# Reading a nanobody interface with an anti-sigma factor antagonist

The target, an anti-sigma factor antagonist from Cyanobacteriota: MSCFLITNILLRSIRGFGPITELQRLTVSLRGGFERKKGCLVFYFTGQLDAYSEKQFTDFVNDVLSSNKLPIVLDLTKIDFIDSSGLGAMVHSAKKCKKDKRSFVVVGNPRVIQTIKLVRLEDFLHVAADLNAALTQLAA

The starting binder, a nanobody (VHH): EVQLVESGGGLVQPGRSLTLSCAASGFEITFWIMGWYRQAPGKQRELVAAIALRNTYYADSVKGRFTISRDNAKNSIYLQMNSLRPEDTALYYCAARSFVSGTDYWGQGTQVTVSS

The predicted pose of the binder on its target:
């Protein structure tokens, strides 16, 4: 099923003239965007990754991944809050990438990384120190 | 540097067809929002059609008559305009916008004139 979230983002982006100076609103508490950088897709998220936003996060990532096979980086450095539902959404995306033989790396802030480490997912999610380290890791 | 170059405009009779092309350089269109806008004299610029990834949008005034398409290998988008009407007369612009942030990029425009 094609994801209507991209269609809604497209409609919001198209109806406004002038530059988009911030990431797209996926839901009231989560914004996201992505770009190709150094042969990878880099996803940027701001706000909260939790039970109220995990579906929109998952749908956004899946829609973007459905059109290519590039390695991905999740840049979560500007995520303010993450709970078990948000972690579950990240695991879902990582499992999908692993099944597709697509490289997957996460970059986060201390809070996000602490949460990942508490459930011992840092190796599974391939946590990197920062975006440059992630991109270097994926180029190797 | 980002450049967008439109072509394919011209003078056509009502009911006929035209195909507009927009060749992009300086970025890969695959991961951008690409669109066609038009502006008739004395009117505001309006969105006609857009494409991002595999999703498309059409203004109500052109649905069923116009089709946007993308060729990633040629880094180009197209607008197939069928059943043209005098009301479609306008300067048609190609536009590009990323999913993160930045400036909208515009081509110079190509004129479409629908007249007997």
């Amino acid at each position: 099923m094609s994801c209507f979230l991209i269609t809604n983002i497209l409609l919001r982006s198209i109806r406004g003239f002038g530059p988009i100076t911030e990431l797209q609103r996926l839901t009231v508490s989560l914004r996201g965007g992505f770009e190709r950088k150094k042969g990878c897709l880099v996803f940027y998220f701001t706000g909260q990754l939790d039970a109220y936003s995990e579906k929109q996060f998952t749908d956004f990532v899946n829609d973007v991944l459905s059109s290519n096979k590039l390695p991905i980086v999740l840049d979560l450095t500007k995520i303010d809050f993450i709970d078990s539902s948000g972690l579950g959404a990240m695991v879902h995306s990582a499992k999908k990438c692993k099944k597709d033989k697509r490289s997957f790396v996460v970059v986060g802030n201390p809070r996000v990384i602490q949460t990942i480490k508490l459930v011992r997912l840092e190796d599974f999610l391939h946590v990197a120190a920062d975006l440059n380290a992630a991109l270097t890791q994926l180029a190797a | 540097e980002v450049q967008l170059v439109e072509s394919g405009g011209g003078l056509v009779q009502p009911g006929r067809s035209l195909t507009l092309s927009c060749a992009a350089s300086g970025f890969e269109i695959t991961f951008w929002i690409m669109g066609w806008y038009r502006q008739a004299p004395g009117k505001q610029r309006e969105l006609v059609a857009a494409i991002a990834l595999r999703n498309t949008y059409y203004a109500d005034s052109v649905k069923g008559r116009f089709t946007i398409s993308r060729d990633n290998a040629k880094n180009s988008i197209y607008l197939q305009m069928n059943s043209l009407r005098p009301e479609d007369t306008a300067l048609y612009y190609c536009a590009a916008r990323s999913f993160v942030s930045g400036t909208d990029y515009w081509g110079q425009g190509t004129q479409v004139t629908v007249s007997s």

All structures and outcomes here came from computational prediction, and none was measured in a laboratory. Residues are numbered sequentially along each chain, without an antibody numbering scheme.

The site on the target included a helical stretch bearing Ile6, Leu10 and Ile14, followed by a loop from Gly16 to Leu23. Strands contributed Phe34, Arg36, Leu41 and Tyr44, while another helix and its adjoining loop supplied residues from Asp63 to Leu70. The nanobody met this surface with its three binding loops (CDR1, CDR2 and CDR3) and part of its framework. Each trial mutated the best design so far, called the template, and was compared with it.

## The binding loops against the target's strands and helices

The first trial made the mutation L53Y in CDR2, where leucine rested against the target's Phe34 and Val64. Scoring L53Y suggested far poorer predicted binding. The variant could not be placed reliably, so its contacts were unknown. A space between hydrophobic side chains may have suited leucine better than a longer, rigid ring with a polar tip.

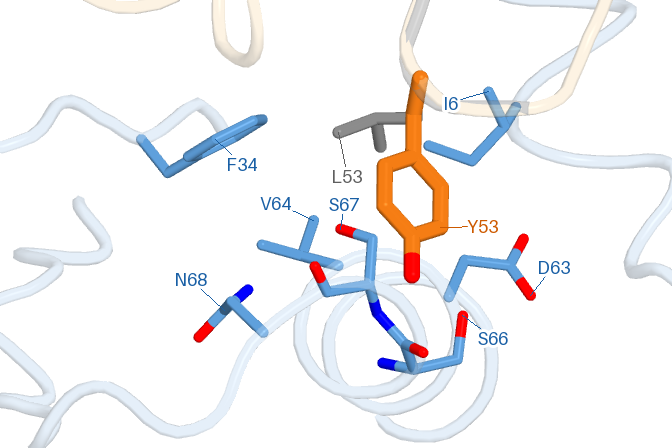
L53Y laid onto the template's pose, with the old side chain gray, the new one orange and target residues, including Phe34 and Val64, blue. Here and below, any dashes link polar atoms that lie close in one sampled model; only those that persist from model to model count as bonds in the text.

The next trial combined F31I and R97I. In CDR1, Phe31 lay against the target's Phe34, Arg36, Leu41, Asn68 and Leu70. In CDR3, Arg97 touched the target's Ser13 and Ile20 and hydrogen-bonded to the Ser13 backbone. As a result of the pair, predicted affinity was lost. No dependable pose emerged, and either the missing ring or the missing hydrogen bond donor could have been responsible.

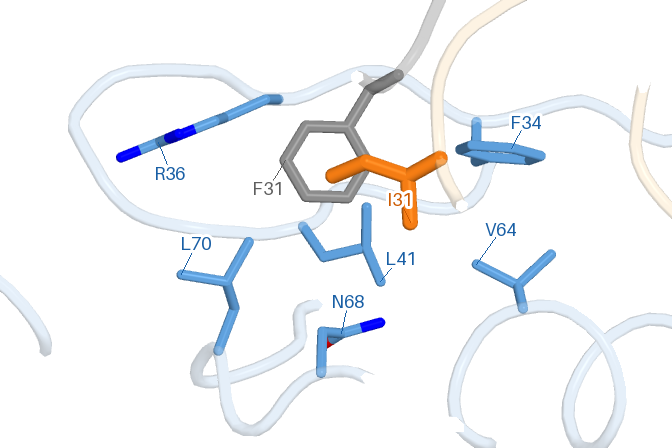
F31I among the target's Phe34, Arg36, Leu41, Asn68 and Leu70.

V100N replaced a CDR3 valine that contacted the target's Phe34, Glu35 and Tyr44. Modelled binding strength seemed lower than for the template. The new contacts were uncertain, but an amide is costly to remove from water and probably made a poor partner for the aromatic rings.

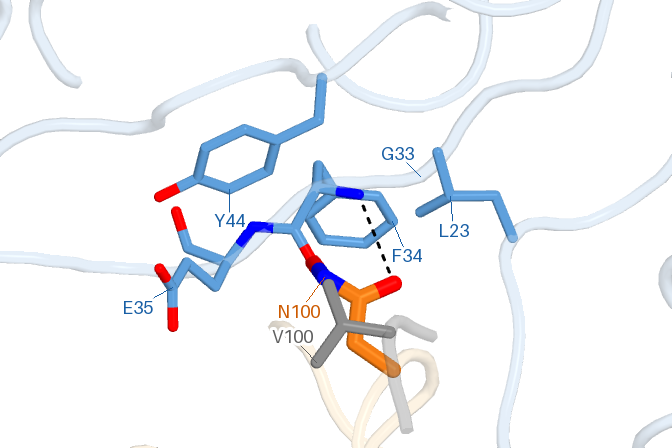
V100N beside the target's Phe34, Glu35 and Tyr44.

R97L changed only the arginine that reached the target's Ser13 and Ile20. The prediction suggested poorer binding and offered no trustworthy arrangement of the complex. Leucine is hydrophobic like the stem of arginine, but it lacks the reach and the hydrogen-bonding tip, which may have been what this position needed.

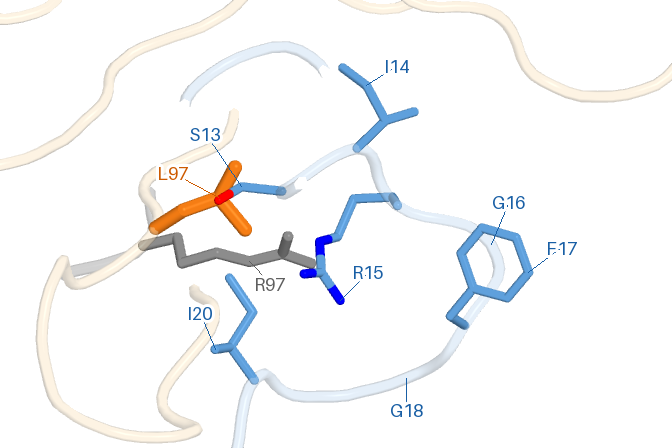
R97L near the target's Ser13, Gly16, Gly18 and Ile20.

E28L altered the CDR1 glutamate that leaned on the target's Arg36 and formed a salt bridge with it. With this mutation, computed affinity fell. The variant's position was unresolved, though losing the negative charge opposite that arginine was a plausible cause.

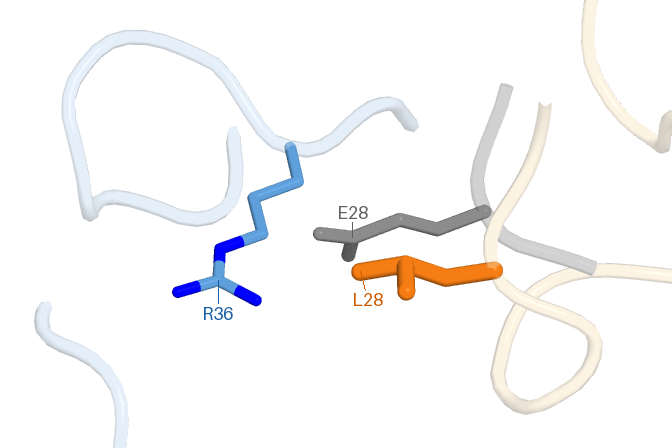
E28L with the target's Arg36.

R97Y put an aromatic ring in place of the arginine beside the target's Ser13 and Ile20. Predicted binding strength seemed far lower than for the template, and no reliable pose was found. Tyrosine can donate a hydrogen bond, but its stiff, uncharged side chain probably could not approach the target's backbone as arginine had.

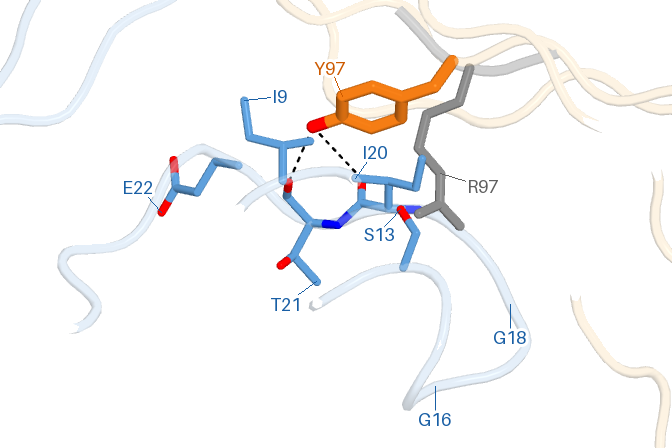
R97Y near the target's Ser13, Gly18 and Ile20.

Another trial paired R97Y with A52G, changing that same arginine and a CDR2 alanine that touched the target's Leu10. Scoring the pair suggested much poorer predicted binding, again without a clear pose. Since R97Y alone had caused a large drop, the effect of removing the alanine's methyl group could not be judged.

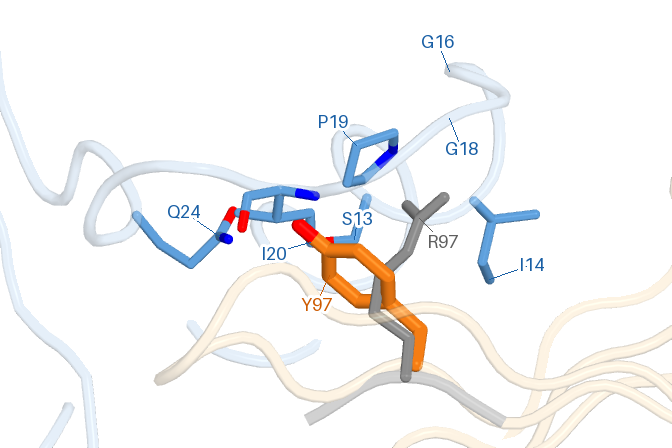
R97Y from the double variant, laid onto the template's pose near the target's Ser13, Pro19 and Ile20.

A52S and V100L came together, at the alanine facing the target's Leu10 and the valine facing its Phe34, Glu35 and Tyr44. As a result, a great deal of predicted affinity was lost. The complex was too uncertain to interpret. A hydroxyl beside a hydrophobic helix, a longer side chain against the strands, or both might have been at fault. The starting design remained the template.

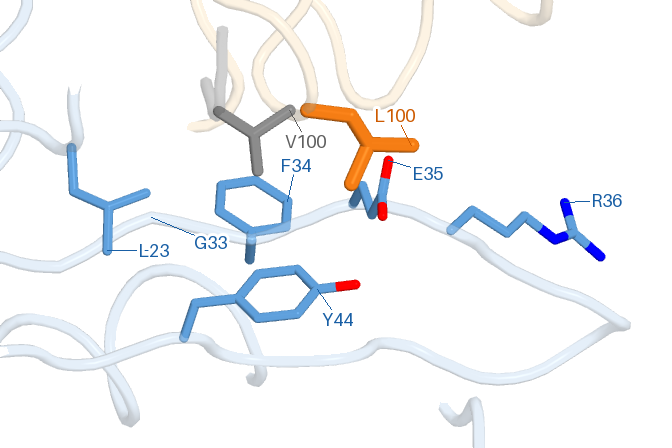
V100L laid onto the template's pose beside the target's Phe34, Glu35 and Tyr44.

## CDR1 and its hydrophobic neighbors

F31W enlarged the ring that lay among the target's Phe34, Arg36, Leu41, Asn68 and Leu70. Computed binding strength seemed higher, and the variant became the template. Trp31 kept the same partners, while the binder's Arg54 gained a contact with the target's Ser67. The broader indole ring probably covered this patch more fully, a reading consistent with the earlier decline of the pair containing F31I.

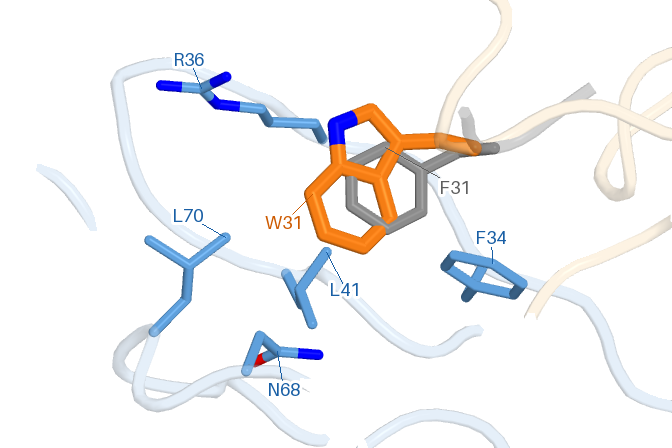
F31W against the target's Phe34, Arg36, Leu41, Asn68 and Leu70.

I33Y changed a nearby CDR1 isoleucine that sat on the target's Leu10. Scoring I33Y suggested far poorer predicted binding, and the variant had no convincing placement. The space against the helix may have been too tight for tyrosine, even though a larger ring had suited the binder's position 31.

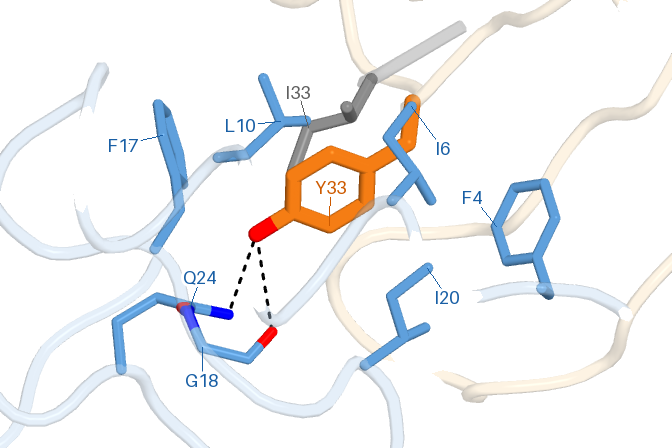
I33Y with the target's Ile6, Leu10, Phe17 and Ile20.

## Along the target's helices and loop

N55R and D104T were tried together. In CDR2, Asn55 touched the target's Ile6, while in this template Asp104 of CDR3 only grazed the target's Gly18 and Pro19. As a result of the pair, predicted affinity was gained, and both mutations were carried forward.

Arg55 lay against the target's Cys3 and Ile6 and formed a salt bridge with its Asp63. Thr104 scarcely reached the target's Ser13, and the binder's Arg54 lost a hydrogen bond to the target's Ser66. The new charge pair offered a plausible explanation, but neither mutation was tested alone, so the credit could not be assigned.

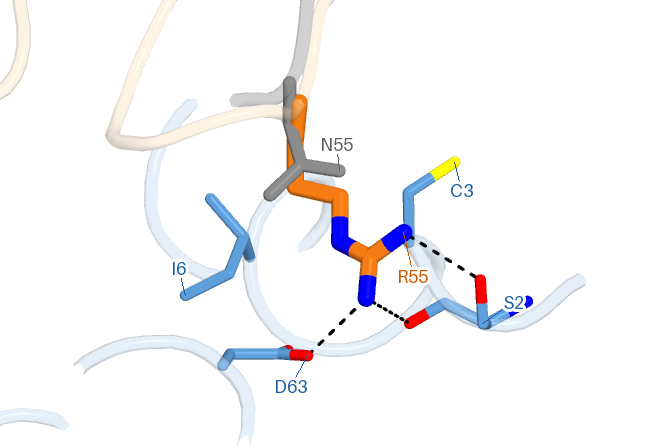
N55R near the target's Cys3, Ile6 and Asp63.

R97E reversed the charge of the arginine, which still rested on the target's Ser13 and Ile20. Modelled binding strength seemed far lower than for the template, with no dependable contacts to inspect. Glutamate cannot donate hydrogen bonds to backbone carbonyls and tends to repel them. Like the other replacements here, it probably lacked arginine's combination of length, flexibility and a positive tip.

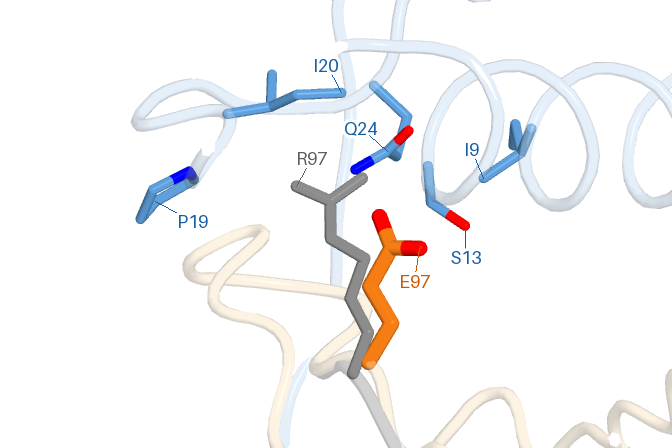
R97E laid onto the template's pose near the target's Ser13, Pro19 and Ile20.

S101P replaced a CDR3 serine that made only glancing contact with the target's Ile20 and Gln24. The prediction suggested better binding, and the mutation joined the template. Pro101 settled against the target's Thr21, Glu22 and Leu23, and the binder's Arg97 regained its hydrogen bond to the backbone of the target's Ser13. Proline's ring probably supplied packing surface, and its restricted backbone may also have steadied CDR3.

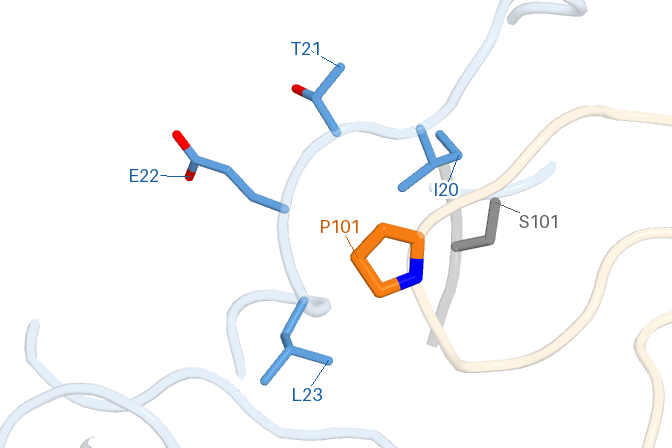
S101P beside the target's Ile20, Thr21, Glu22 and Leu23.

## Around the target's Phe34, Ile14 and Phe17

V100Y altered the valine that now contacted the target's Phe34 and Tyr44. As a result of V100Y, computed affinity was lost. Tyr100 touched the target's Glu35 and Tyr44 but no longer its Phe34, although the binder's Phe99 gained a backbone-to-backbone hydrogen bond with that residue. Taken with the asparagine and leucine variants, this suggested a preference for a compact hydrophobic side chain.

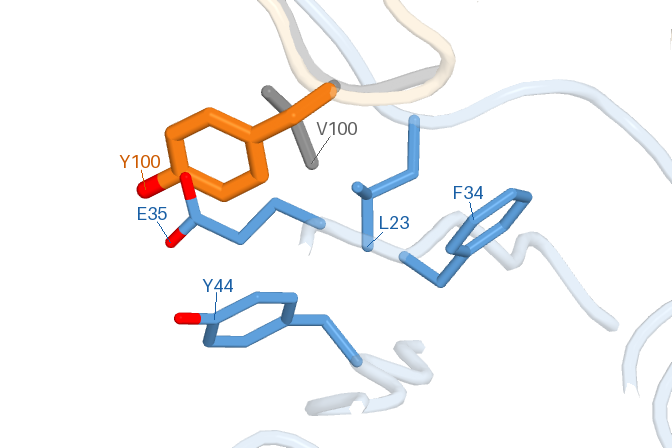
V100Y among the target's Leu23, Phe34, Glu35 and Tyr44.

F99M exchanged a CDR3 ring lying against the target's Ile9 and Phe34 for a flexible chain. Expected binding strength seemed lower than for the template. Met99 kept the contact with the target's Phe34 but lost Ile9, so the ring's breadth was probably needed to span helix and strand.

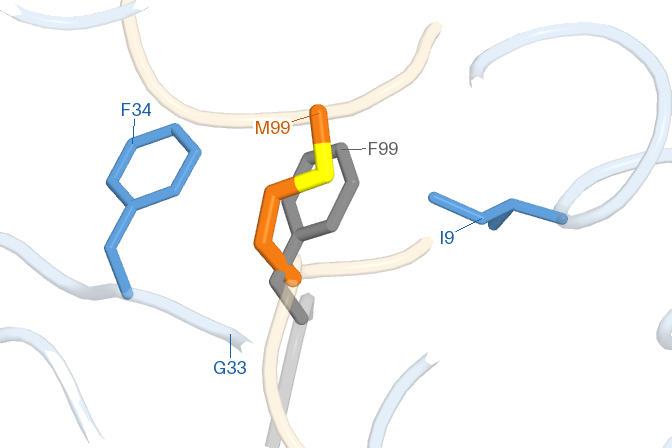
F99M with the target's Ile9, Gly33 and Phe34.

A50L enlarged a CDR2 alanine that by now only brushed the target's Ile14. Scoring A50L suggested essentially unchanged predicted binding, so the template kept alanine. Leu50 reached the target's Leu10, and the contacts did not explain why this brought no benefit.

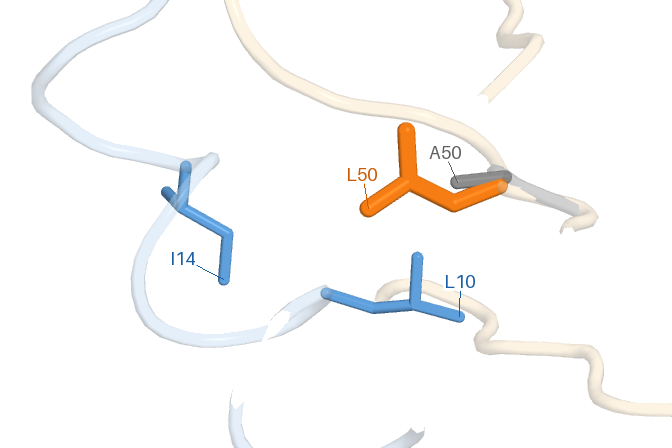
A50L near the target's Leu10 and Ile14.

T104I changed the CDR3 threonine that lightly touched the target's Phe17 and Gly18. Predicted affinity was neither appreciably gained nor lost, and threonine stayed. Ile104 made fuller contact with the target's Phe17, but packing at this spot apparently mattered little.

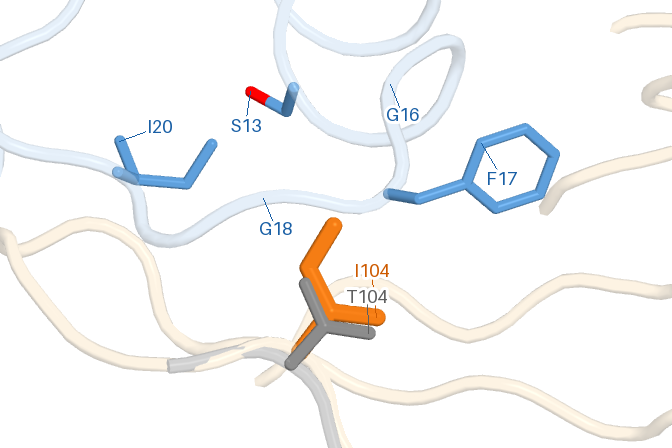
T104I beside the target's Ser13, Phe17 and Gly18.

F99P placed proline where phenylalanine bridged the target's Ile9 and Phe34. Modelled binding strength seemed far lower than for the template. Pro99 retained only Phe34 of those partners, and the binder's Tyr57 lost its contact with the target's Leu11. As with methionine, the missing aromatic ring probably mattered, and proline may additionally have bent CDR3 unfavorably at this position.

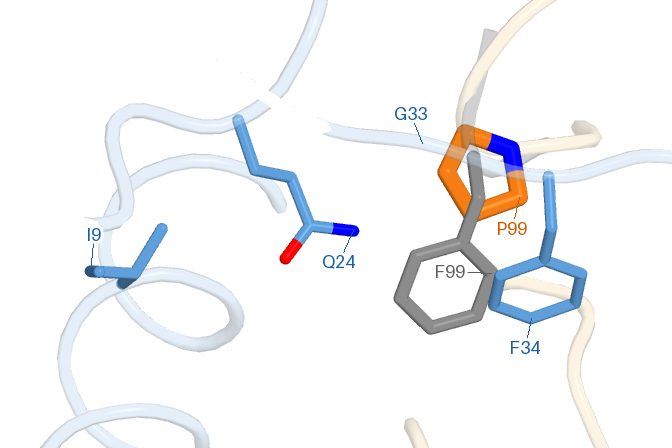
F99P near the target's Ile9, Gly33 and Phe34.

## The whole interface

The best design of the series carried F31W, N55R, S101P and D104T. Its predicted binding ranked far above that of the start, and its interface was modelled with confidence.

Its sequence: EVQLVESGGGLVQPGRSLTLSCAASGFEITWWIMGWYRQAPGKQRELVAAIALRRTYYADSVKGRFTISRDNAKNSIYLQMNSLRPEDTALYYCAARSFVPGTTYWGQGTQVTVSS

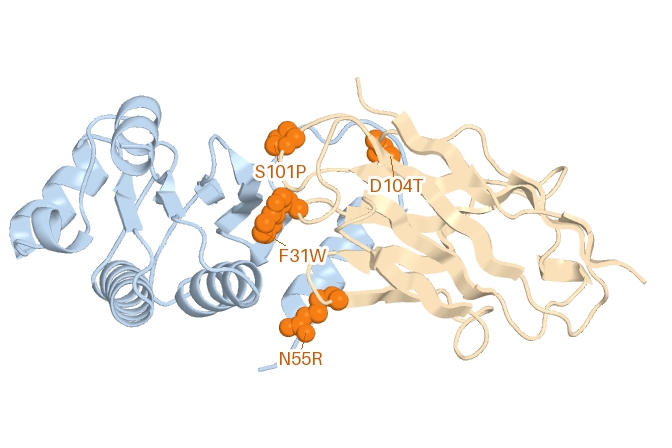
The final complex, with the target pale blue, the binder pale orange and the side chains that differ from the start as orange spheres.

Around the target's Phe34, the predictions favored hydrophobic binder residues of particular sizes: broad aromatics at Trp31 and Phe99, and smaller aliphatics at Leu53 and Val100. The binder's Ile33, Leu47, Ala52 and Tyr57 covered the target's helical Leu10, Leu11 and Ile14, although of these only Ile33 was tested alone.

Along the target's loop, they favored the binder's Pro101 for packing and its Arg97, which in the final model hydrogen-bonded to the backbone of the target's Ser13, Gly16 and Gly18. They also favored complementary charges, with the binder's Glu28 opposite the target's Arg36 and, less certainly because it arrived with D104T, the binder's Arg55 opposite the target's Asp63.

Extra hydrophobic bulk at binder positions 50 and 104 made little computed difference. The changes to avoid, according to the predictions, were replacing Arg97, removing the charge at 28 or the aromatic ring at 99, making position 100 polar, and introducing tyrosine at 33, 53 or 100.